Q: How does a binder grip a surface where greasy side chains lie among charged aspartates and exposed backbone? That is the problem at this site on a nucleotidyltransferase domain-containing protein from Mesorhizobium.

The target is: MFPPMHVPPAMRLRVPAEIKPLIDEIRVRLNPDSIWLFGSRARGDHRPDSDWDILVALPDDSEADLLDPLIGWSIQHDVGIPATILSTTSSALAASWDSRNTIAYDIARNGRRLDV

The starting 64-residue minibinder is: EKSSLESFLELLEELRNIDDEDEMYEKVRDRFKSLGDPEDIEEMVRYFMKYFFYYLRLVPDFRQ

Structure prediction before any mutation:
């Protein structure tokens, strides 16, 4: 299995202060194994008003209902910080890590693991 | 009884066969309208348009 948990220090990122309330709520609601920033904010080519693109990897034994996309919608809407919040399992993320045309592949090359 | 997650998965399957972004938008909007016409429907539709685009790329064997 490809081990996303063995990322180099350069891929790790201290949670930016402007999204800390968002990340805190993600942790409370979803109890994730890891949280990843991807997209333009991770690449550094974003505009000031770009949304935050976030992937949340849940423990494999999480209740399936925690994968409901309405949870991510509710978190970002209630916190008031526009973000796209995707949820998957840690094993699914690892399985896609080297598969072209997946978000996992993009994260492996351009993403940042948030230090929570 | 159909859960929220099951409803999402059904919509995802409907969207796989749609190439036109405007058609996708209307499909998503119609689904949310039929489920209760939420107060923030346009904001929700925009969020889920981006969500579905990304979601189709989470697994290796997604059809492009």
């Amino acid at each position: 299995m490809f081990p996303p948990m063995h990322v180099p220090p350069a891929m790790r990122l201290r949670v930016p202060a402007e999204i800390k309330p968002l990340i805190d709520e993600i942790r409370v609601r979803l109890n994730p194994d890891s949280i990843w920033l991807f997209g333009s904010r991770a690449r550094g080519d974003h505009r000031p008003d770009s949304d935050w693109d976030i992937l949340v990897a849940l423990p494999d034994d999480s209740e399936a209902d925690l994968l409901d996309p309405l949870i991510g919608w509710s978190i970002q809407h209630d916190v008031g910080i526009p973000a796209t919040i995707l949820s998957t399992t840690s094993s699914a993320l690892a399985a896609s890590w080297d598969s072209r045309n997946t978000i996992a592949y993009d994260i492996a090359r351009n993403g940042r693991r948030l230090d929570v | 009884e159909k859960s929220s997650l099951e409803s999402f998965l059904e919509l995802l399957e409907e969207l796989r066969n749609i190439d036109d972004e405007d058609e996708m938008y209307e499909k998503v909007r119609d689904r949310f309208k039929s489920l209760g016409d939420p107060e923030d429907i346009e904001e929700m539709v925009r969020y889920f348009m981006k969500y579905f685009f990304y979601y189709l790329r989470l697994v290796p064997d997604f059809r492009q």

A: It has to cover the nonpolar patches while leaving polar groups with partners. All the structures and outcomes here are computed predictions about the interface, not measurements.

Q: With the start as the working design, is p.Tyr47His + p.Leu58Ala predicted to gain or lose affinity?

A: It is predicted to lose affinity. In the binder's third helix, Tyr47 hydrogen-bonds to the backbone of target Trp73 and Ile85. Histidine bonds to target Ala83 instead and leaves Thr84, while Ala58 gives up leucine's contact with target Ile103. Either shortening could be responsible.

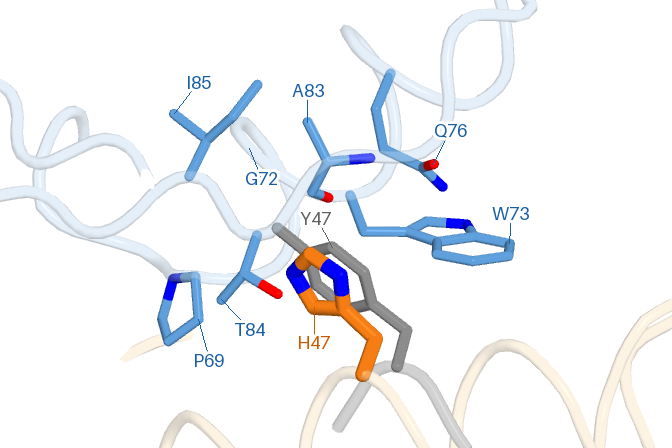
p.Tyr47His near target Trp73, Ala83 and Ile85, with the old side chain gray, the new one orange and target residues blue. Dashes in these pictures mark polar contacts in a single prediction; the description keeps to bonds found in a majority of the models.

Q: Is p.Leu5Tyr + p.Asp61Glu expected to bind less well?

A: No, better binding is predicted, and this mutant becomes the working design. In the first helix, Leu5 touches only target Asp68. Tyrosine also spreads over Ala64, Asp65 and Leu67, and its backbone hydrogen-bonds to Asp68. Binder Pro60 meets target Thr102 too. Glu61, in a binder loop, has no lasting contact, so the broad ring is the likelier contributor, though its effect is not isolated.

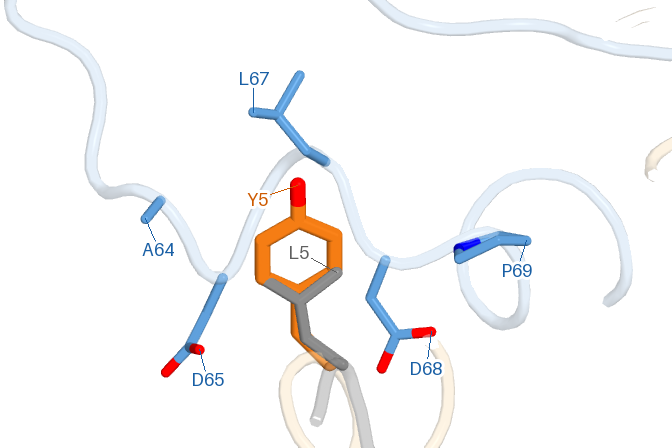
p.Leu5Tyr beside target Ala64, Asp65, Leu67 and Asp68.

Q: Can I order p.Val45Thr + p.Tyr54Leu without worrying about losing predicted binding?

A: No, predicted binding drops. In the third helix, Tyr54 lies against target Phe38, Thr84, Leu86 and Ile103 and hydrogen-bonds to Asp53. Leucine keeps the greasy partners but loses Asp53 and Thr84, suggesting that hydrophobicity alone is insufficient. Binder position 45 has no stable contact either way.

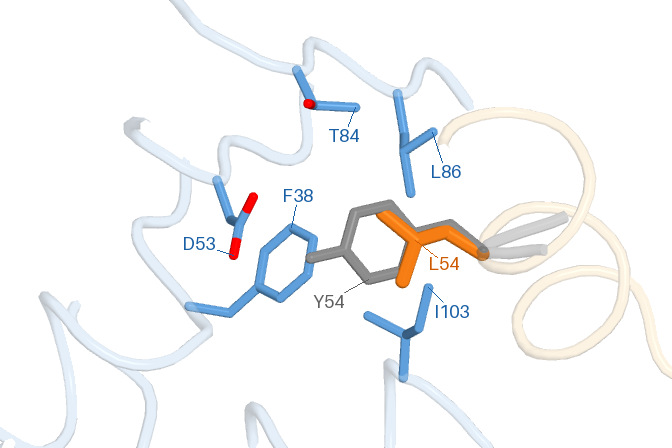
p.Tyr54Leu among target Phe38, Asp53, Thr84, Leu86 and Ile103.

Q: Assess whether p.Asp40Glu + p.Tyr54Phe is expected to gain or lose affinity.

A: It is expected to lose affinity. Phenylalanine preserves the ring's packing but lacks the hydroxyl that bonds to target Asp53. Either acid at binder position 40 only grazes target Trp73 and His77, so the missing hydroxyl is the more plausible cause.

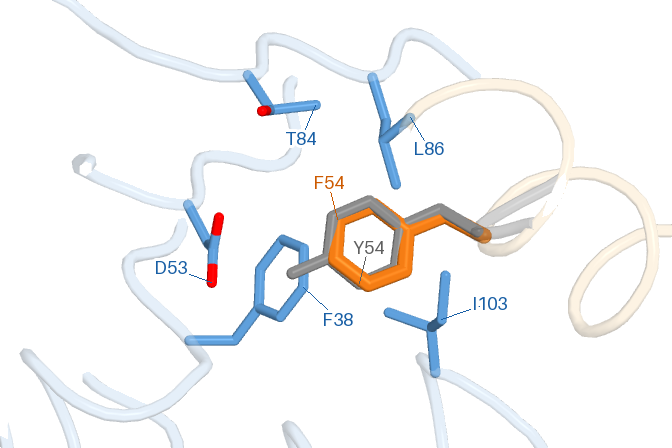
p.Tyr54Phe with target Phe38, Asp53 and Leu86.

Q: Would one expect p.Tyr5His + p.Arg57Val to bind less well than the working design?

A: Yes, far weaker binding is predicted. Binder His5 retains only target Leu67 from tyrosine's patch. In the third helix, Arg57 rests on target Thr102 and Ile103, with a hydrogen bond between its backbone and that of Ile103, whereas valine merely brushes Asn101. Both helices lose contacts at once.

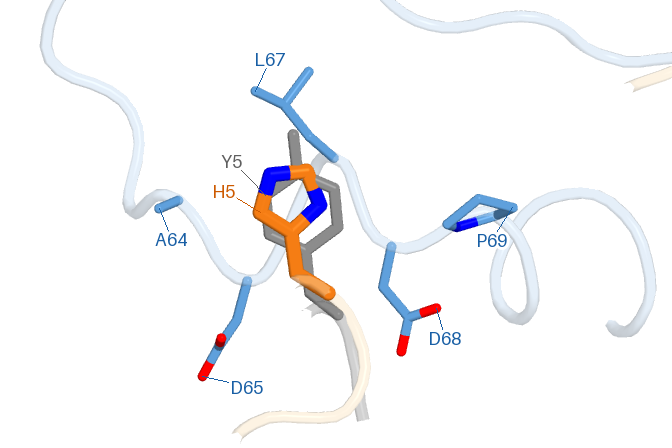
p.Tyr5His beside target Ala64, Leu67 and Asp68.

Q: Is p.Tyr47Asp + p.Tyr51Phe safe to order?

A: No, predicted binding falls sharply. The mutant cannot be placed reliably on the target, so its contacts are unknown. A short acid replacing binder Tyr47 would plausibly forfeit packing against target Trp73, Gln76 and Thr84 and be costly to bury, but binder Tyr51 loses its hydroxyl too.

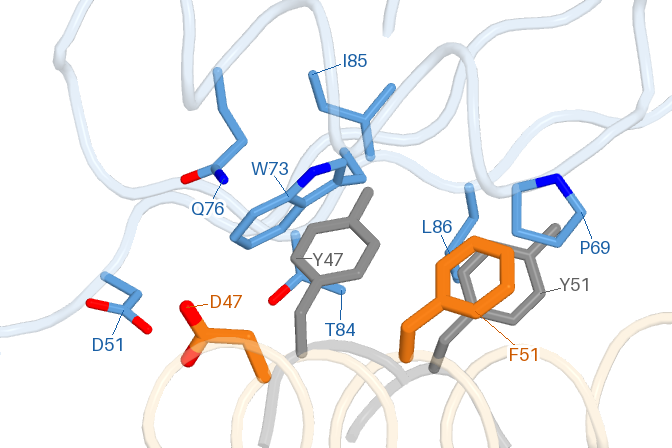
p.Tyr47Asp + p.Tyr51Phe laid onto the earlier design's pose, near target Trp73, Ile85 and Leu86.

Q: Is p.Glu43Gln + p.Leu58Glu predicted to gain or lose affinity?

A: It is predicted to lose a great deal. Binder position 43 stays against target Trp73, but Glu58 abandons leucine's contact with target Thr88 and finds no replacement. Next door, binder Arg57 loses both its packing and its backbone bond with target Ile103. A charge at 58 may unsettle this end of the third helix.

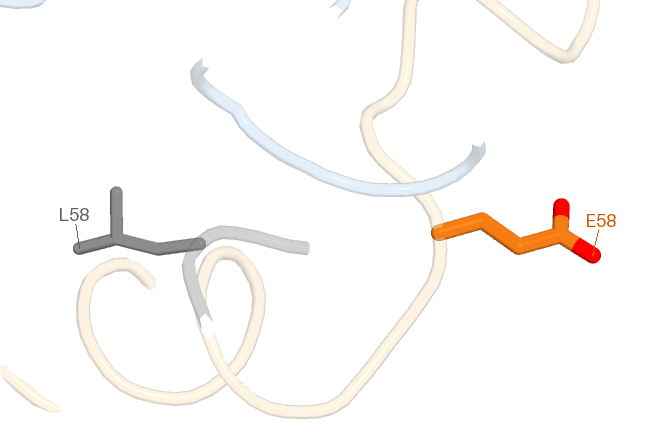
p.Leu58Glu, with the old binder laid onto the new pose and no target residue close enough to draw.

Q: Is p.Glu43Asn + p.Tyr51Phe expected to bind less well?

A: Yes, weaker binding is predicted. Both third-helix positions keep their partners: target Trp73 for 43, and target Pro69 and Leu86 for 51. Farther off, binder Tyr5 loses target Asp65 and its bond to Asp68. The local contacts do not explain the decline.

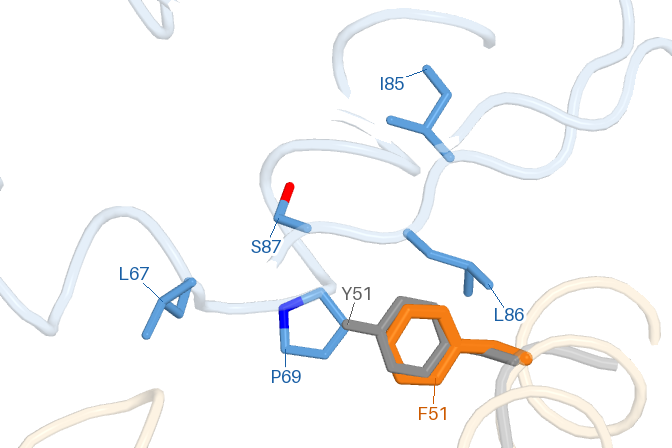
p.Tyr51Phe near target Pro69, Ile85 and Leu86.

Q: Can I order p.Met44Val + p.Tyr47Pro without worry?

A: No, modelled binding drops steeply. Binder Val44 still meets target Trp73, but Pro47 keeps only target Thr84 and neither of tyrosine's hydrogen bonds. The binder shifts: its Arg31 pairs with target Asp68, and its Phe32 and Leu35 reach target Leu70, while its Lys50, Tyr51 and Tyr54 each lose a partner. Proline lacks the amide hydrogen a helix needs, so it may also distort the third helix.

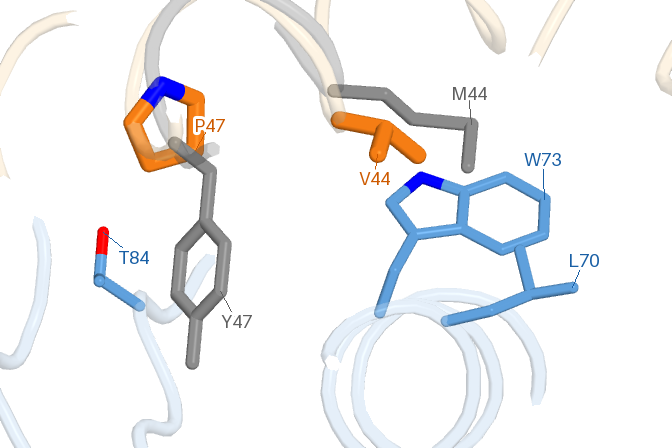
p.Met44Val + p.Tyr47Pro, with the old binder laid onto the new pose, near target Leu70, Trp73 and Thr84.

Q: Assess whether p.Lys50Arg + p.Val59Asn is expected to gain or lose affinity.

A: It is expected to gain affinity, and it becomes the working design. In the third helix, Arg50 makes the same salt bridge to target Asp51 and hydrogen bond to Thr84 as lysine, while neighbouring binder Tyr51 gains target Ile85. Loop position 59 has no lasting contact before or after. Arginine's broad, flat charged group may fit these partners better, but the contacts do not settle which mutation helps.

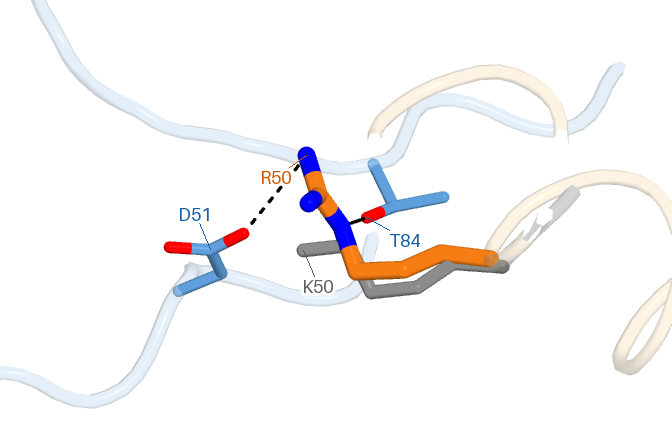
p.Lys50Arg beside target Asp51 and Thr84.

Q: Is p.Leu12Val + p.Arg50Lys expected to bind less well than that?

A: Yes, weaker binding is predicted. Lysine pairs with both target Asp51 and Asp53 but touches Thr84 without a hydrogen bond. Binder Tyr51 gains a bond to the backbone of target Ser87, while binder Tyr5 loses target Asp65 and its bond to Asp68. An extra salt bridge evidently guarantees nothing. The result fits a preference for arginine, although position 12 in the first helix, without a stable target contact, could act indirectly.

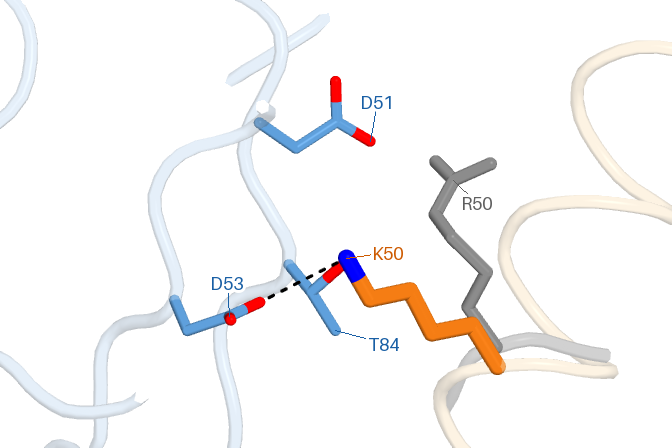
p.Arg50Lys beside target Asp51, Asp53 and Thr84.

Q: Is p.Tyr5Lys + p.Phe8Tyr safe to order?

A: No, predicted binding drops. In the first helix, Tyr8 keeps phenylalanine's contact with target Pro69, adds Leu67 and Asp68, and bonds to the backbone of Ala64. But binder Lys5 only skims target Ala64 and Asp65, and binder Tyr51 loses target Ile85. Losing the ring at 5 seems to outweigh the new contacts at 8.

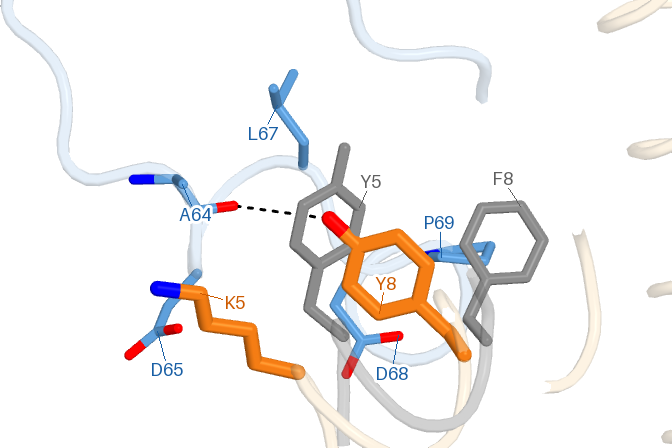
p.Tyr5Lys + p.Phe8Tyr along target Ala64, Asp65, Leu67, Asp68 and Pro69.

Q: Is p.Ser3Leu + p.Phe8Trp predicted to gain or lose affinity?

A: A large loss is predicted. In the binder's opening loop, Leu3 reaches target Leu70, where serine only grazes Asp65. Trp8, like phenylalanine, touches just target Pro69. Meanwhile binder Ser4 and Tyr5 both lose their hydrogen bonds to target Asp68. Added bulk at either position may displace the start of the first helix.

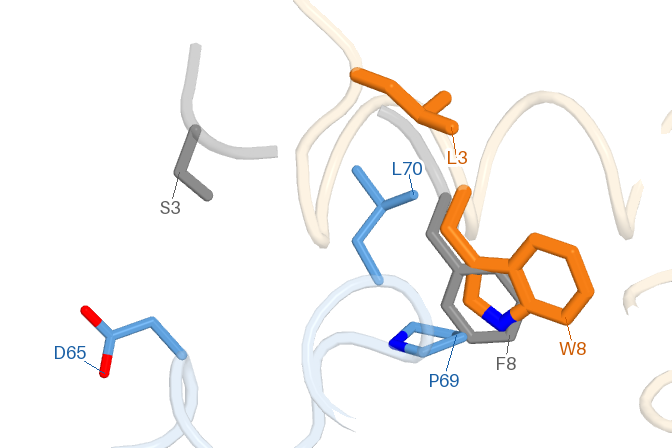
p.Ser3Leu + p.Phe8Trp near target Asp65, Pro69 and Leu70.

Q: Is p.Asp40Phe + p.Tyr51Ala expected to bind less well?

A: Yes, much weaker binding is predicted. Binder Phe40 trades aspartate's hydrogen bond to target His77 for packing against Trp73 and His77. Binder Ala51 loses target Ile85 and scarcely reaches Pro69 and Leu86, although binder Leu58 now meets Leu86. Removing the ring probably leaves a gap over this nonpolar patch, and the lost hydrogen bond may add to the cost.

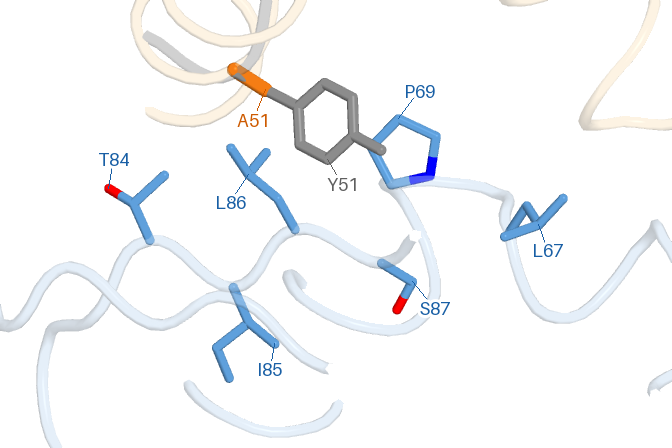
p.Tyr51Ala facing target Pro69, Ile85 and Leu86.

Q: Can I order p.Ser3Thr + p.Leu35Ile without worry?

A: Yes, predicted binding holds about steady, and the working design stays as it is. Binder Thr3 brushes target Asp65 just as serine does. In the second helix, Ile35 gains only a glancing touch on target Leu70. Conservative mutations at these edge positions appear tolerated.

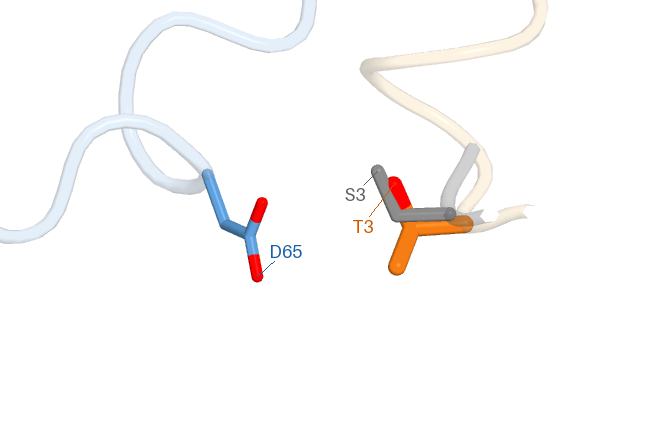
p.Ser3Thr beside target Asp65.

Q: Assess whether p.Tyr54Val + p.Arg57Tyr is expected to gain or lose affinity.

A: It is expected to lose heavily. Binder Val54 keeps target Phe38, Leu86 and Ile103 but loses Asp53 and Thr84, as leucine does. Binder Tyr57 gives up target Ile103, backbone bond included, and only grazes Asn101. Binder Tyr5 also loses much of its patch, and new packing by binder Phe48, Arg50 and Leu58 apparently cannot compensate.

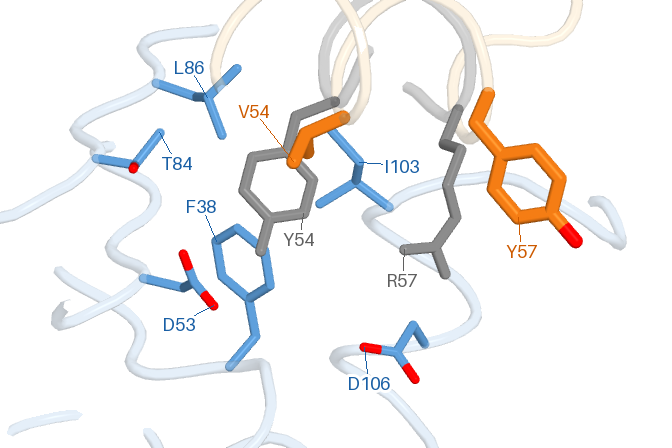
p.Tyr54Val + p.Arg57Tyr near target Phe38, Asp53, Leu86 and Ile103.

Q: Is p.Phe8Trp + p.Tyr51Leu expected to bind less well?

A: Yes, far weaker binding is predicted. Binder Trp8 stays on target Pro69, and Leu51 keeps target Pro69 and Leu86 but loses Ile85. Binder Phe48 and Tyr55 gain contacts, yet Tyr5 loses target Asp65 and its bond to Asp68. Both tryptophan mutants fare badly, which hints at crowding, but neither isolates that mutation.

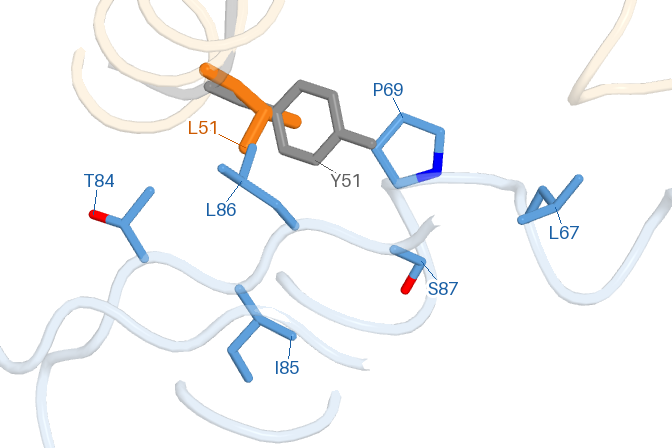
p.Tyr51Leu facing target Pro69, Ile85 and Leu86.

Q: Which design comes out best overall?

A: The one carrying p.Leu5Tyr + p.Lys50Arg + p.Val59Asn + p.Asp61Glu. It is predicted to bind far better than the start, with a confidently modelled interface.

Its sequence is: EKSSYESFLELLEELRNIDDEDEMYEKVRDRFKSLGDPEDIEEMVRYFMRYFFYYLRLNPEFRQ

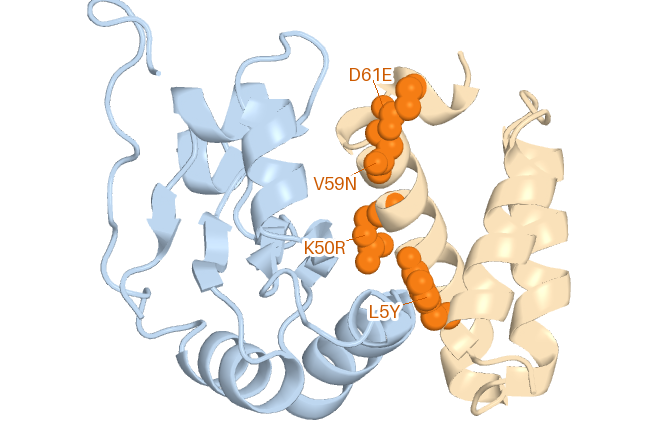
The final complex, with the target pale blue, the binder pale orange and side chains that differ from the start as orange spheres.

Q: What does this target want from a binder?

A: Every mutant carries two mutations, so individual preferences are inferences. The predictions favor a row of tyrosines on the binder's third helix: Tyr47 bonding to the backbone of target Trp73 and Ile85, Tyr51 covering target Pro69, Ile85 and Leu86, and Tyr54 combining nonpolar packing with a hydroxyl for target Asp53. Alongside them they favor Arg50 at target Asp51 and Thr84, Arg57 against target Ile103, and leucine at 58. On the first helix they favor a broad tyrosine at 5 and phenylalanine at 8, with Ser4 and the backbone of Tyr5 bonded to target Asp68.

They disfavor shrinking those tyrosines, removing the hydroxyl at 54 and possibly 51, placing an acid at 47 or 58, putting proline at 47, and enlarging position 8 to tryptophan. The side chains they favor most consistently cover nonpolar surface while giving the neighbouring aspartates and backbone a partner.